Researcher: The target is a cation:proton antiporter regulatory subunit from the Terrabacteria group, possibly just one domain of it: MPEIEETALPGLGVRFEFRSDEGHRIGVVHHRNGRRELFVCTPADIDSAALTLQLSDDESHALADALGGSSVIESLGAIQQIAGLAIDWLPVEPGTPYVGKAIGDAEVRTRTGVSVVAVIRGDEAHPAPGTEFTFESGDLVVVVGTADGIKTVRTLLTAG

The starting design is a 63-residue minibinder: HEEESETAEERARRRRRRERRIKRVLIEGVIQEIIEIEAEGEGEADKRLIAGLEQYLKWLLSQ

Structure prediction before any mutation:
Amino acid sequence: MPEIEETALPGLGVRFEFRSDEGHRIGVVHHRNGRRELFVCTPADIDSAALTLQLSDDESHALADALGGSSVIESLGAIQQIAGLAIDWLPVEPGTPYVGKAIGDAEVRTRTGVSVVAVIRGDEAHPAPGTEFTFESGDLVVVVGTADGIKTVRTLLTAG
Amino acid sequence: HEEESETAEERARRRRRRERRIKRVLIEGVIQEIIEIEAEGEGEADKRLIAGLEQYLKWLLSQ
């Protein structure tokens, strides 16, 4: 995994950069005024940009999406714990005791102290599932709780 | 056999719509959980869980 170097540019913003496997220097400057500047240097002249592009906010989001940018779900794993709590997502595996059973977030919270904030099912998403919600194999259950509580819920949603 | 006509841009737009929907649902779910815990819970663990949910809500709204 490439190591991204971060350089403060006093008065201008912050530069992020890394070297590609083919030796290119690739980076983005985050300007204080909100603009983004993408640059590429070839291995033959690593100190001079062969390409420099100014990107609007919308263009930066479009490029990030095209490059396979982070999903909201994957971004949850990067969130620092807050008040001793974590937010995480838990897959529901086939053959667990809860597949096909109506178990609501209140029962999960009573047993484990963990709040179930959403269930992601393919292209559908269900906020705060009620007591009649039925978990299915392949669901992603988004939870907030202590590390120990989340570990307990993970065990209930996996075969072991 | 059927998705050869979808362009990369069309896939990106579909992904962005899905991510916006997921973000909205996460926000709704966090709000609903806060309401339910406030209505039902009285302990320090419940207060801590509410405080954590409120901070995750703030994070979601900033995205």
């Amino acid at each position: 995994m490439p190591e991204i170097e971060e350089t403060a540019l006093p008065g201008l913003g912050v530069r992020f950069e890394f070297r590609s496997d083919e030796g290119h220097r690739i980076g983005v400057v985050h300007h204080r005024n909100g603009r983004r500047e993408l640059f590429v240097c070839t291995p033959a002249d690593i100190d001079s940009a062969a390409l420099t592009l100014q990107l609007s906010d919308d263009e930066s989001h479009a490029l990030a999406d095209a490059l396979g940018g982070s999903s909201v779900i994957e971004s949850l794993g990067a969130i620092q714990q807050i008040a001793g709590l974590a937010i995480d997502w838990l897959p529901v595996e086939p053959g667990t005791p809860y597949v096909g059973k109506a178990i609501g977030d209140a029962e999960v919270r009573t047993r484990t102290g963990v709040s179930v904030v959403a269930v992601i099912r393919g292209d559908e998403a269900h906020p705060a599932p009620g007591t009649e919600f039925t978990f299915e194999s392949g669901d992603l259950v988004v939870v907030v709780g202590t590390a120990d509580g989340i570990k307990t819920v993970r065990t209930l949603l996996t075969a072991g | 056999h059927e998705e050869e006509s979808e362009t990369a841009e069309e896939r990106a737009r579909r992904r962005r719509r899905r991510e916006r929907r997921i973000k909205r649902v996460l926000i709704e779910g966090v709000i609903q959980e806060i309401i339910e815990i406030e209505a039902e819970g009285e302990g320090e663990a419940d207060k801590r869980l509410i405080a954590g949910l409120e901070q995750y809500l703030k994070w979601l709204l900033s995205q």

Where does it sit?

Modeller: Its first helix runs along target residues 115–128, and its second lies against target I79, I82, I87 and V144. The structures and outcomes I describe are a model's predictions, unverified by measurement. Each mutant is compared with the reference, the best design so far.

Researcher: So if I introduce E33→F in the binder, does binding go down?

Modeller: Yes, predicted binding drops sharply, with no reliable pose. E33, in the first helix, forms a salt bridge with target R109 and a hydrogen bond with target S115. Phenylalanine can make neither, which probably outweighs removing a negative charge near target D105.

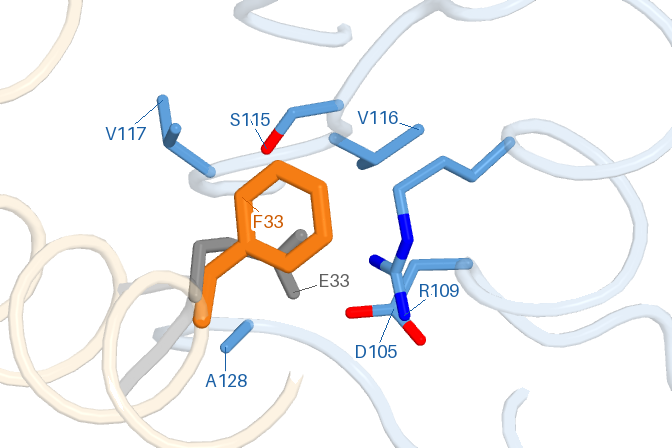
E33→F overlaid on the earlier pose near target D105, R109 and S115, with the old side chain gray, the new orange and target residues blue. Each close-up shows one of several predicted models, with close polar atoms joined by dashes; some don't hold up in repeat predictions, and the text doesn't count them.

Researcher: Does L60→K give better affinity than the reference?

Modeller: No, poorer predicted affinity. L60, in the second helix, only grazes target V72, and lysine finds no stable partner. The binder shifts, and its E19 loses target S71 and V72. The leucine may help position the helices.

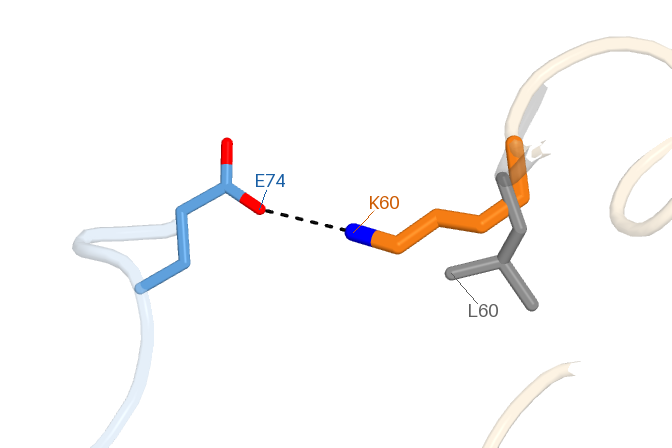
L60→K near target E74, with the old binder overlaid on the new pose.

Researcher: What is the expected outcome of G52→E?

Modeller: Probably much diminished binding, with no dependable pose. This second-helix glycine lies close to target I82 and L85, and a long, charged side chain likely fits poorly against those hydrophobic residues.

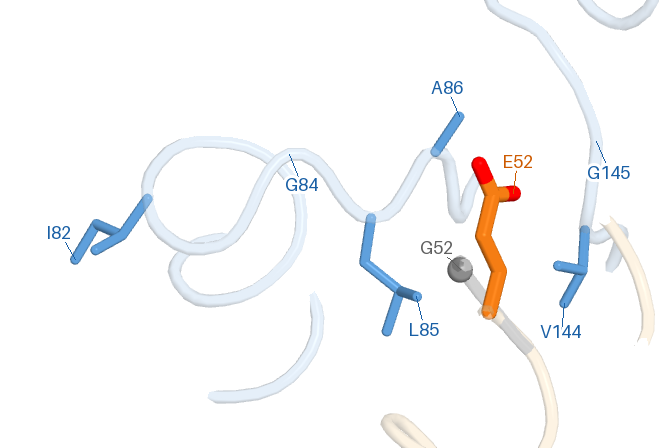
G52→E with target I82, L85 and V144.

Researcher: Does L53→N reduce binding?

Modeller: Yes, the model has it falling steeply. Both residues rest against target V144, so the contact survives. I infer that a polar amide is a poor substitute for leucine on this nonpolar patch.

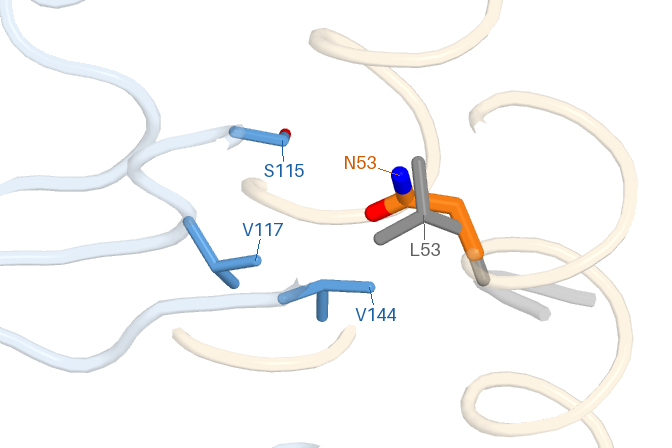
L53→N with target S115, V117 and V144.

Researcher: If I introduce E28→N, does binding go down?

Modeller: Yes, it is predicted to drop. E28 lies against target P127, which the shorter asparagine hardly reaches. Asparagine is also less favorable in a helix, and either effect could contribute.

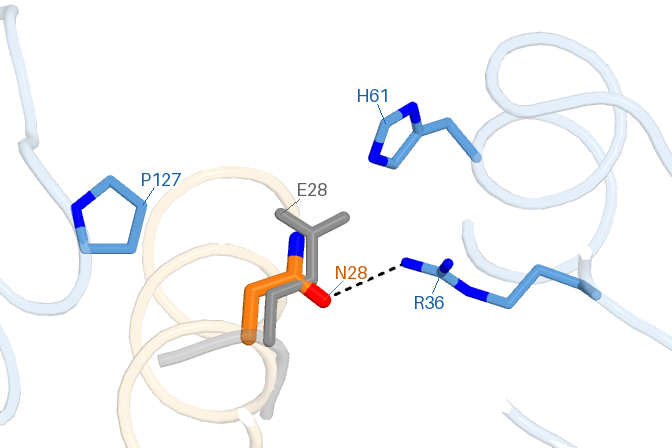
E28→N near target R36, H61 and P127, with the old binder overlaid on the new pose.

Researcher: Does G29→S improve affinity over the reference?

Modeller: No, computed affinity is far poorer. G29 skims target V117, P127 and A128. Serine presses closer and hydrogen-bonds to the V117 backbone, but the binder moves, and its E28, Q32 and E33 lose contact with target P127, A128 and V116, respectively. Even a small side chain seems to crowd this spot.

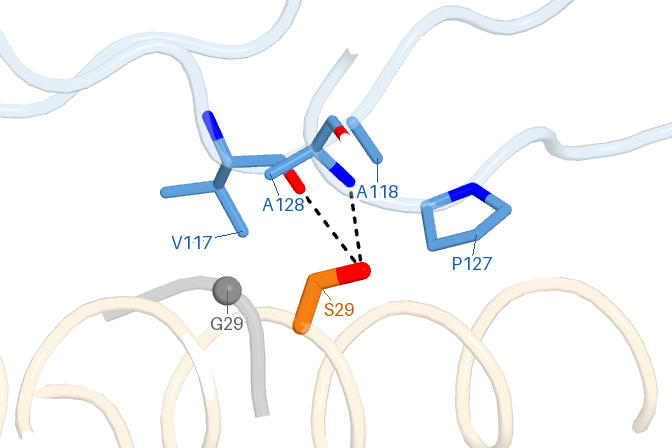
G29→S with target V117, P127 and A128.

Researcher: What should I expect from I37→H?

Modeller: Probably diminished binding. Both side chains lie against target R109, so the contacts don't explain the loss. The arginine's aliphatic stem may prefer a nonpolar neighbor.

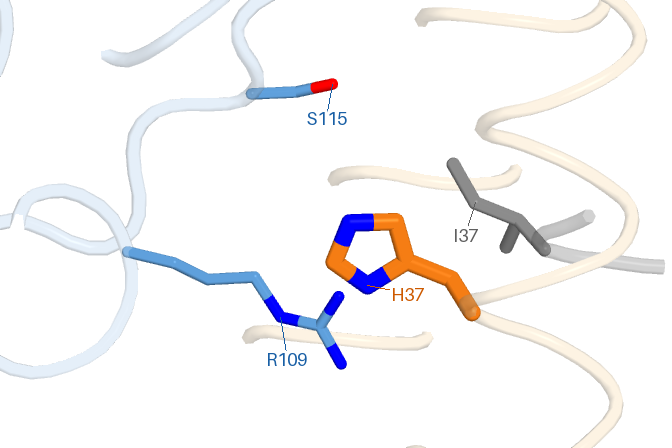
I37→H with target R109 and S115.

Researcher: Does V25→A reduce binding?

Modeller: No, it increases predicted binding, and this mutant becomes the reference. Valine touches target A125, H126 and P127. Alanine keeps A125 and P127, while binder E33 loses target A128. Fewer contacts don't explain a gain, but alanine favors helices and may sit more comfortably here.

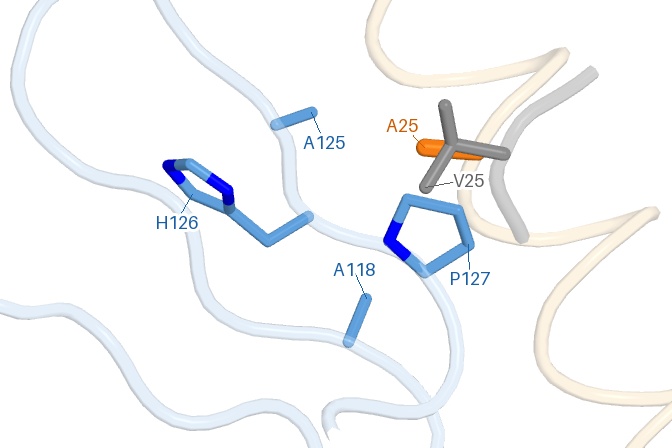
V25→A with target A125, H126 and P127.

Researcher: So if I add G29→Y, does binding go down?

Modeller: Yes, predicted binding falls heavily, and no convincing pose emerges. Glycine lets the first helix approach target V117, P127 and A128, where a ring presumably has no room.

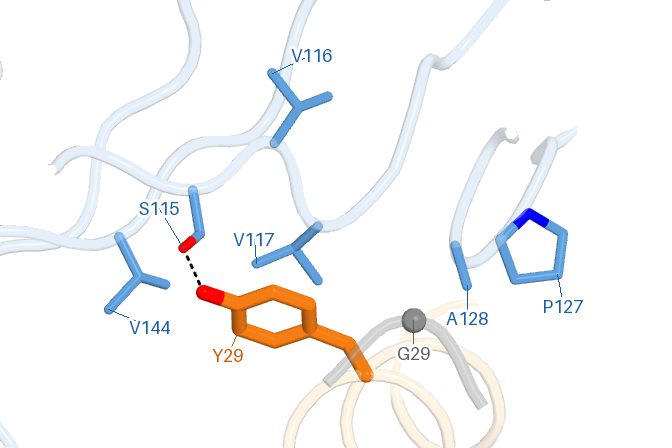
G29→Y with target V117, P127 and A128.

Researcher: Does Y56→E give better affinity than the reference?

Modeller: No, much poorer expected affinity, and the model cannot place the binder reliably. Y56, in the second helix, nestles against target I79 and I87. Glutamate would remove the ring and put a charge on that hydrophobic surface.

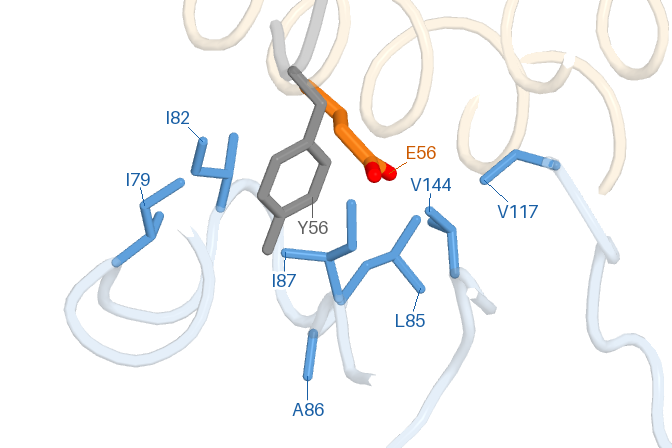
Y56→E overlaid on the earlier pose near target I79, I87 and V144.

Researcher: What is the expected outcome of G29→W?

Modeller: Probably greatly diminished binding, without a trustworthy pose. Serine, tyrosine and tryptophan differ in chemistry, but all add bulk beside target V117 and P127, which points to a lack of space.

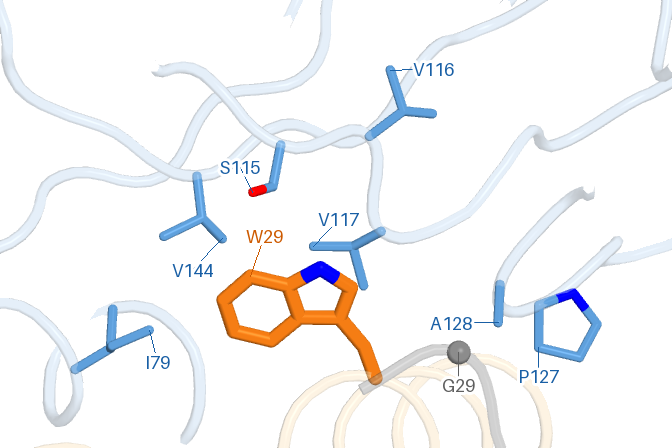
G29→W with target V117, P127 and A128.

Researcher: Does E19→R reduce binding?

Modeller: No, it increases it in the model, and the new reference carries it alongside A25. E19 touches target S71 and hydrogen-bonds to the target V72 backbone. Arginine instead lies along target V72 and L76 and hydrogen-bonds to target S75. Binder I22 gains V72 and L76, and binder K23 gains L76, though binder W59 loses S75. The long side chain with its polar tip seems to draw this target helix into the interface.

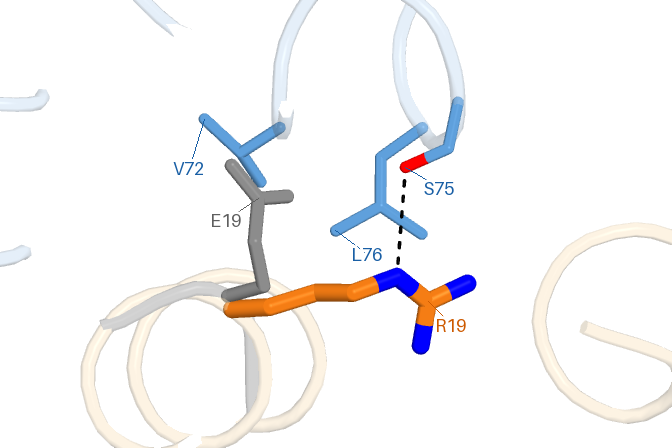
E19→R with target V72, S75 and L76, the old binder overlaid on the new pose.

Researcher: If I introduce Y56→K, does binding go down?

Modeller: Yes, predicted binding plunges, with no credible pose. Tyrosine here covers target I79, I87 and V144. Since either charge fares badly, the patch probably needs a large, uncharged side chain.

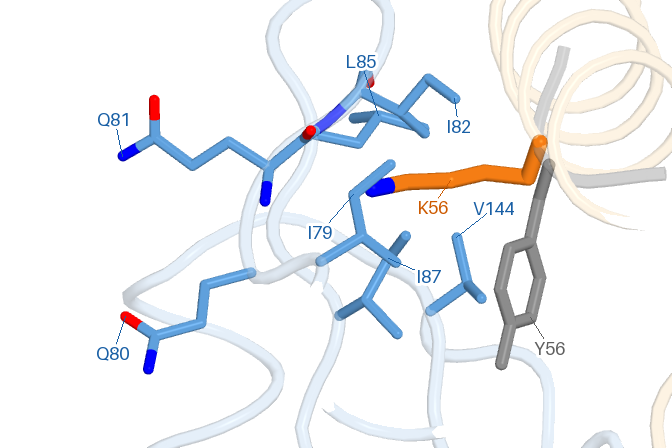
Y56→K overlaid on the earlier pose near target I79, I87 and V144.

Researcher: Does I37→V give better affinity than the reference?

Modeller: No, about equal predicted affinity, so I37 stays. Valine still meets target R109. Given the histidine result, aliphatic character may matter more than exact length.

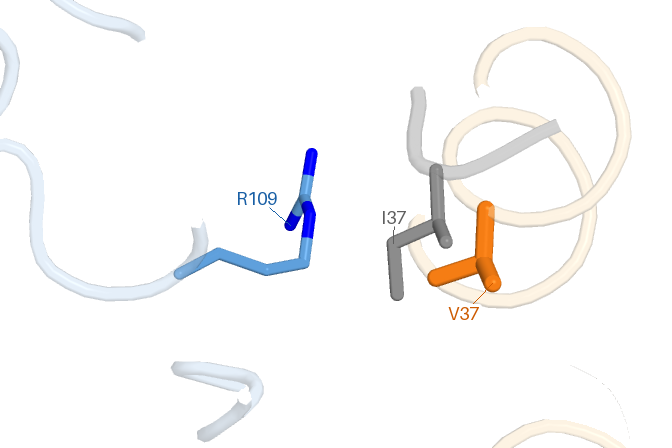
I37→V with target R109.

Researcher: What do you expect from G52→A?

Modeller: Probably unchanged binding, so the reference keeps glycine. Glycine brushes target I82, A83 and L85. Alanine settles against L85, and binder Y56 gains I82, without a net benefit. A methyl group apparently fits where glutamate does not.

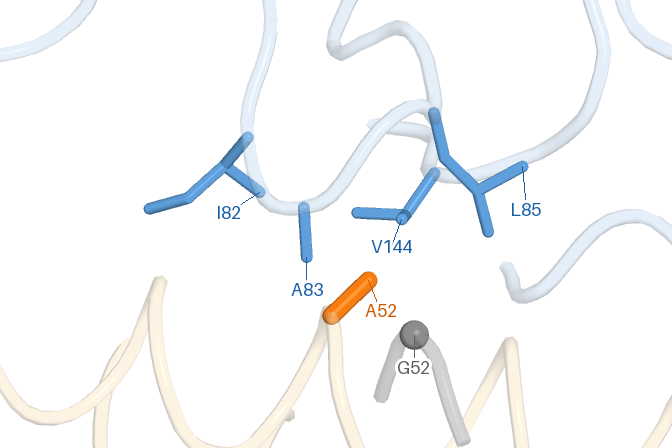
G52→A with target I82, A83 and L85.

Researcher: Does A25→P reduce binding?

Modeller: Yes, it greatly reduces predicted binding. Proline keeps target A125 and P127, and binder R21 gains a salt bridge with target D123. However, binder R19 loses target S75 and L76, and binder I22 loses target V72. Proline lacks a backbone amide hydrogen and probably distorts the first helix.

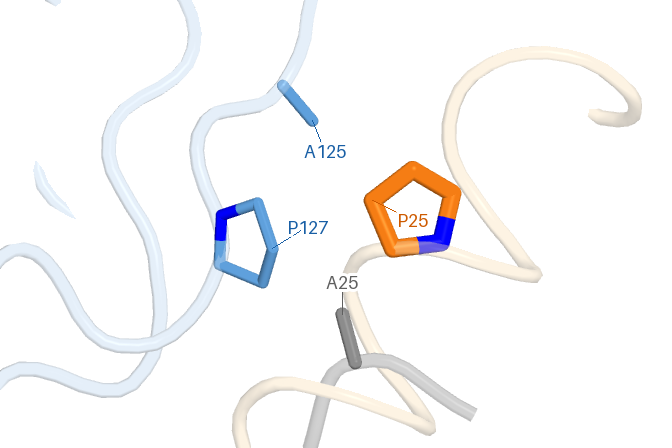
A25→P with target A125 and P127.

Researcher: So if I introduce R15→E, does binding go down?

Modeller: No, it is predicted to hold steady, and R15 stays. Either residue only skirts target S71, so charge seems to matter little at this edge.

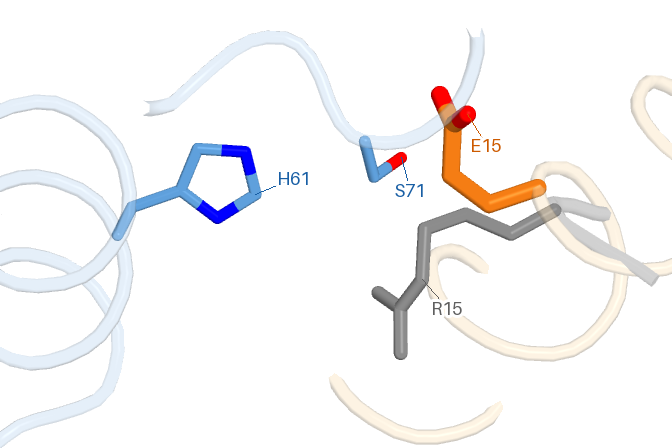
R15→E with target H61 and S71.

Researcher: Which design comes out best overall?

Modeller: The one carrying V25→A and E19→R, with a confidently modelled interface and far better predicted binding than the start: HEEESETAEERARRRRRRRRRIKRALIEGVIQEIIEIEAEGEGEADKRLIAGLEQYLKWLLSQ

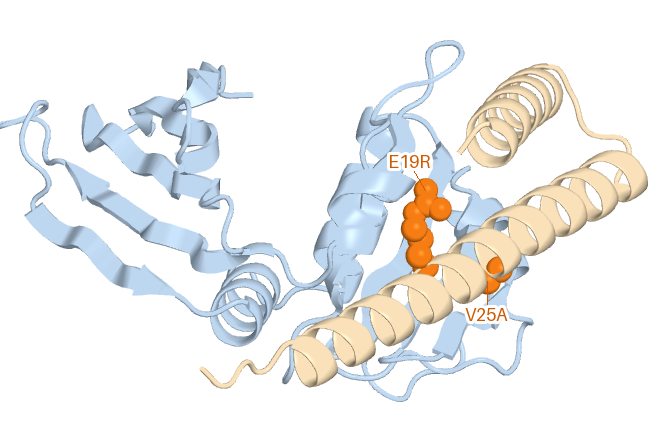
The final complex, with the target pale blue, the binder pale orange and the side chains of R19 and A25 as orange spheres.

Researcher: What does this target want from a binder?

Modeller: Along the first helix, the predictions favor arginine at 19 reaching target V72, S75 and L76, alanine at 25 beside target P127, and glycine at 29 against target V117. They favor keeping glutamate at 28, glutamate at 33 for target R109 and S115, and isoleucine or valine at 37.

On the second helix, they favor glycine or alanine at 52, leucine at 53 against target V144, tyrosine at 56 over target I79 and I87, and leucine over lysine at 60. They argue against added bulk at 29, proline at 25, phenylalanine in place of E33, and polar or charged replacements facing the hydrophobic patch at 52, 53 and 56.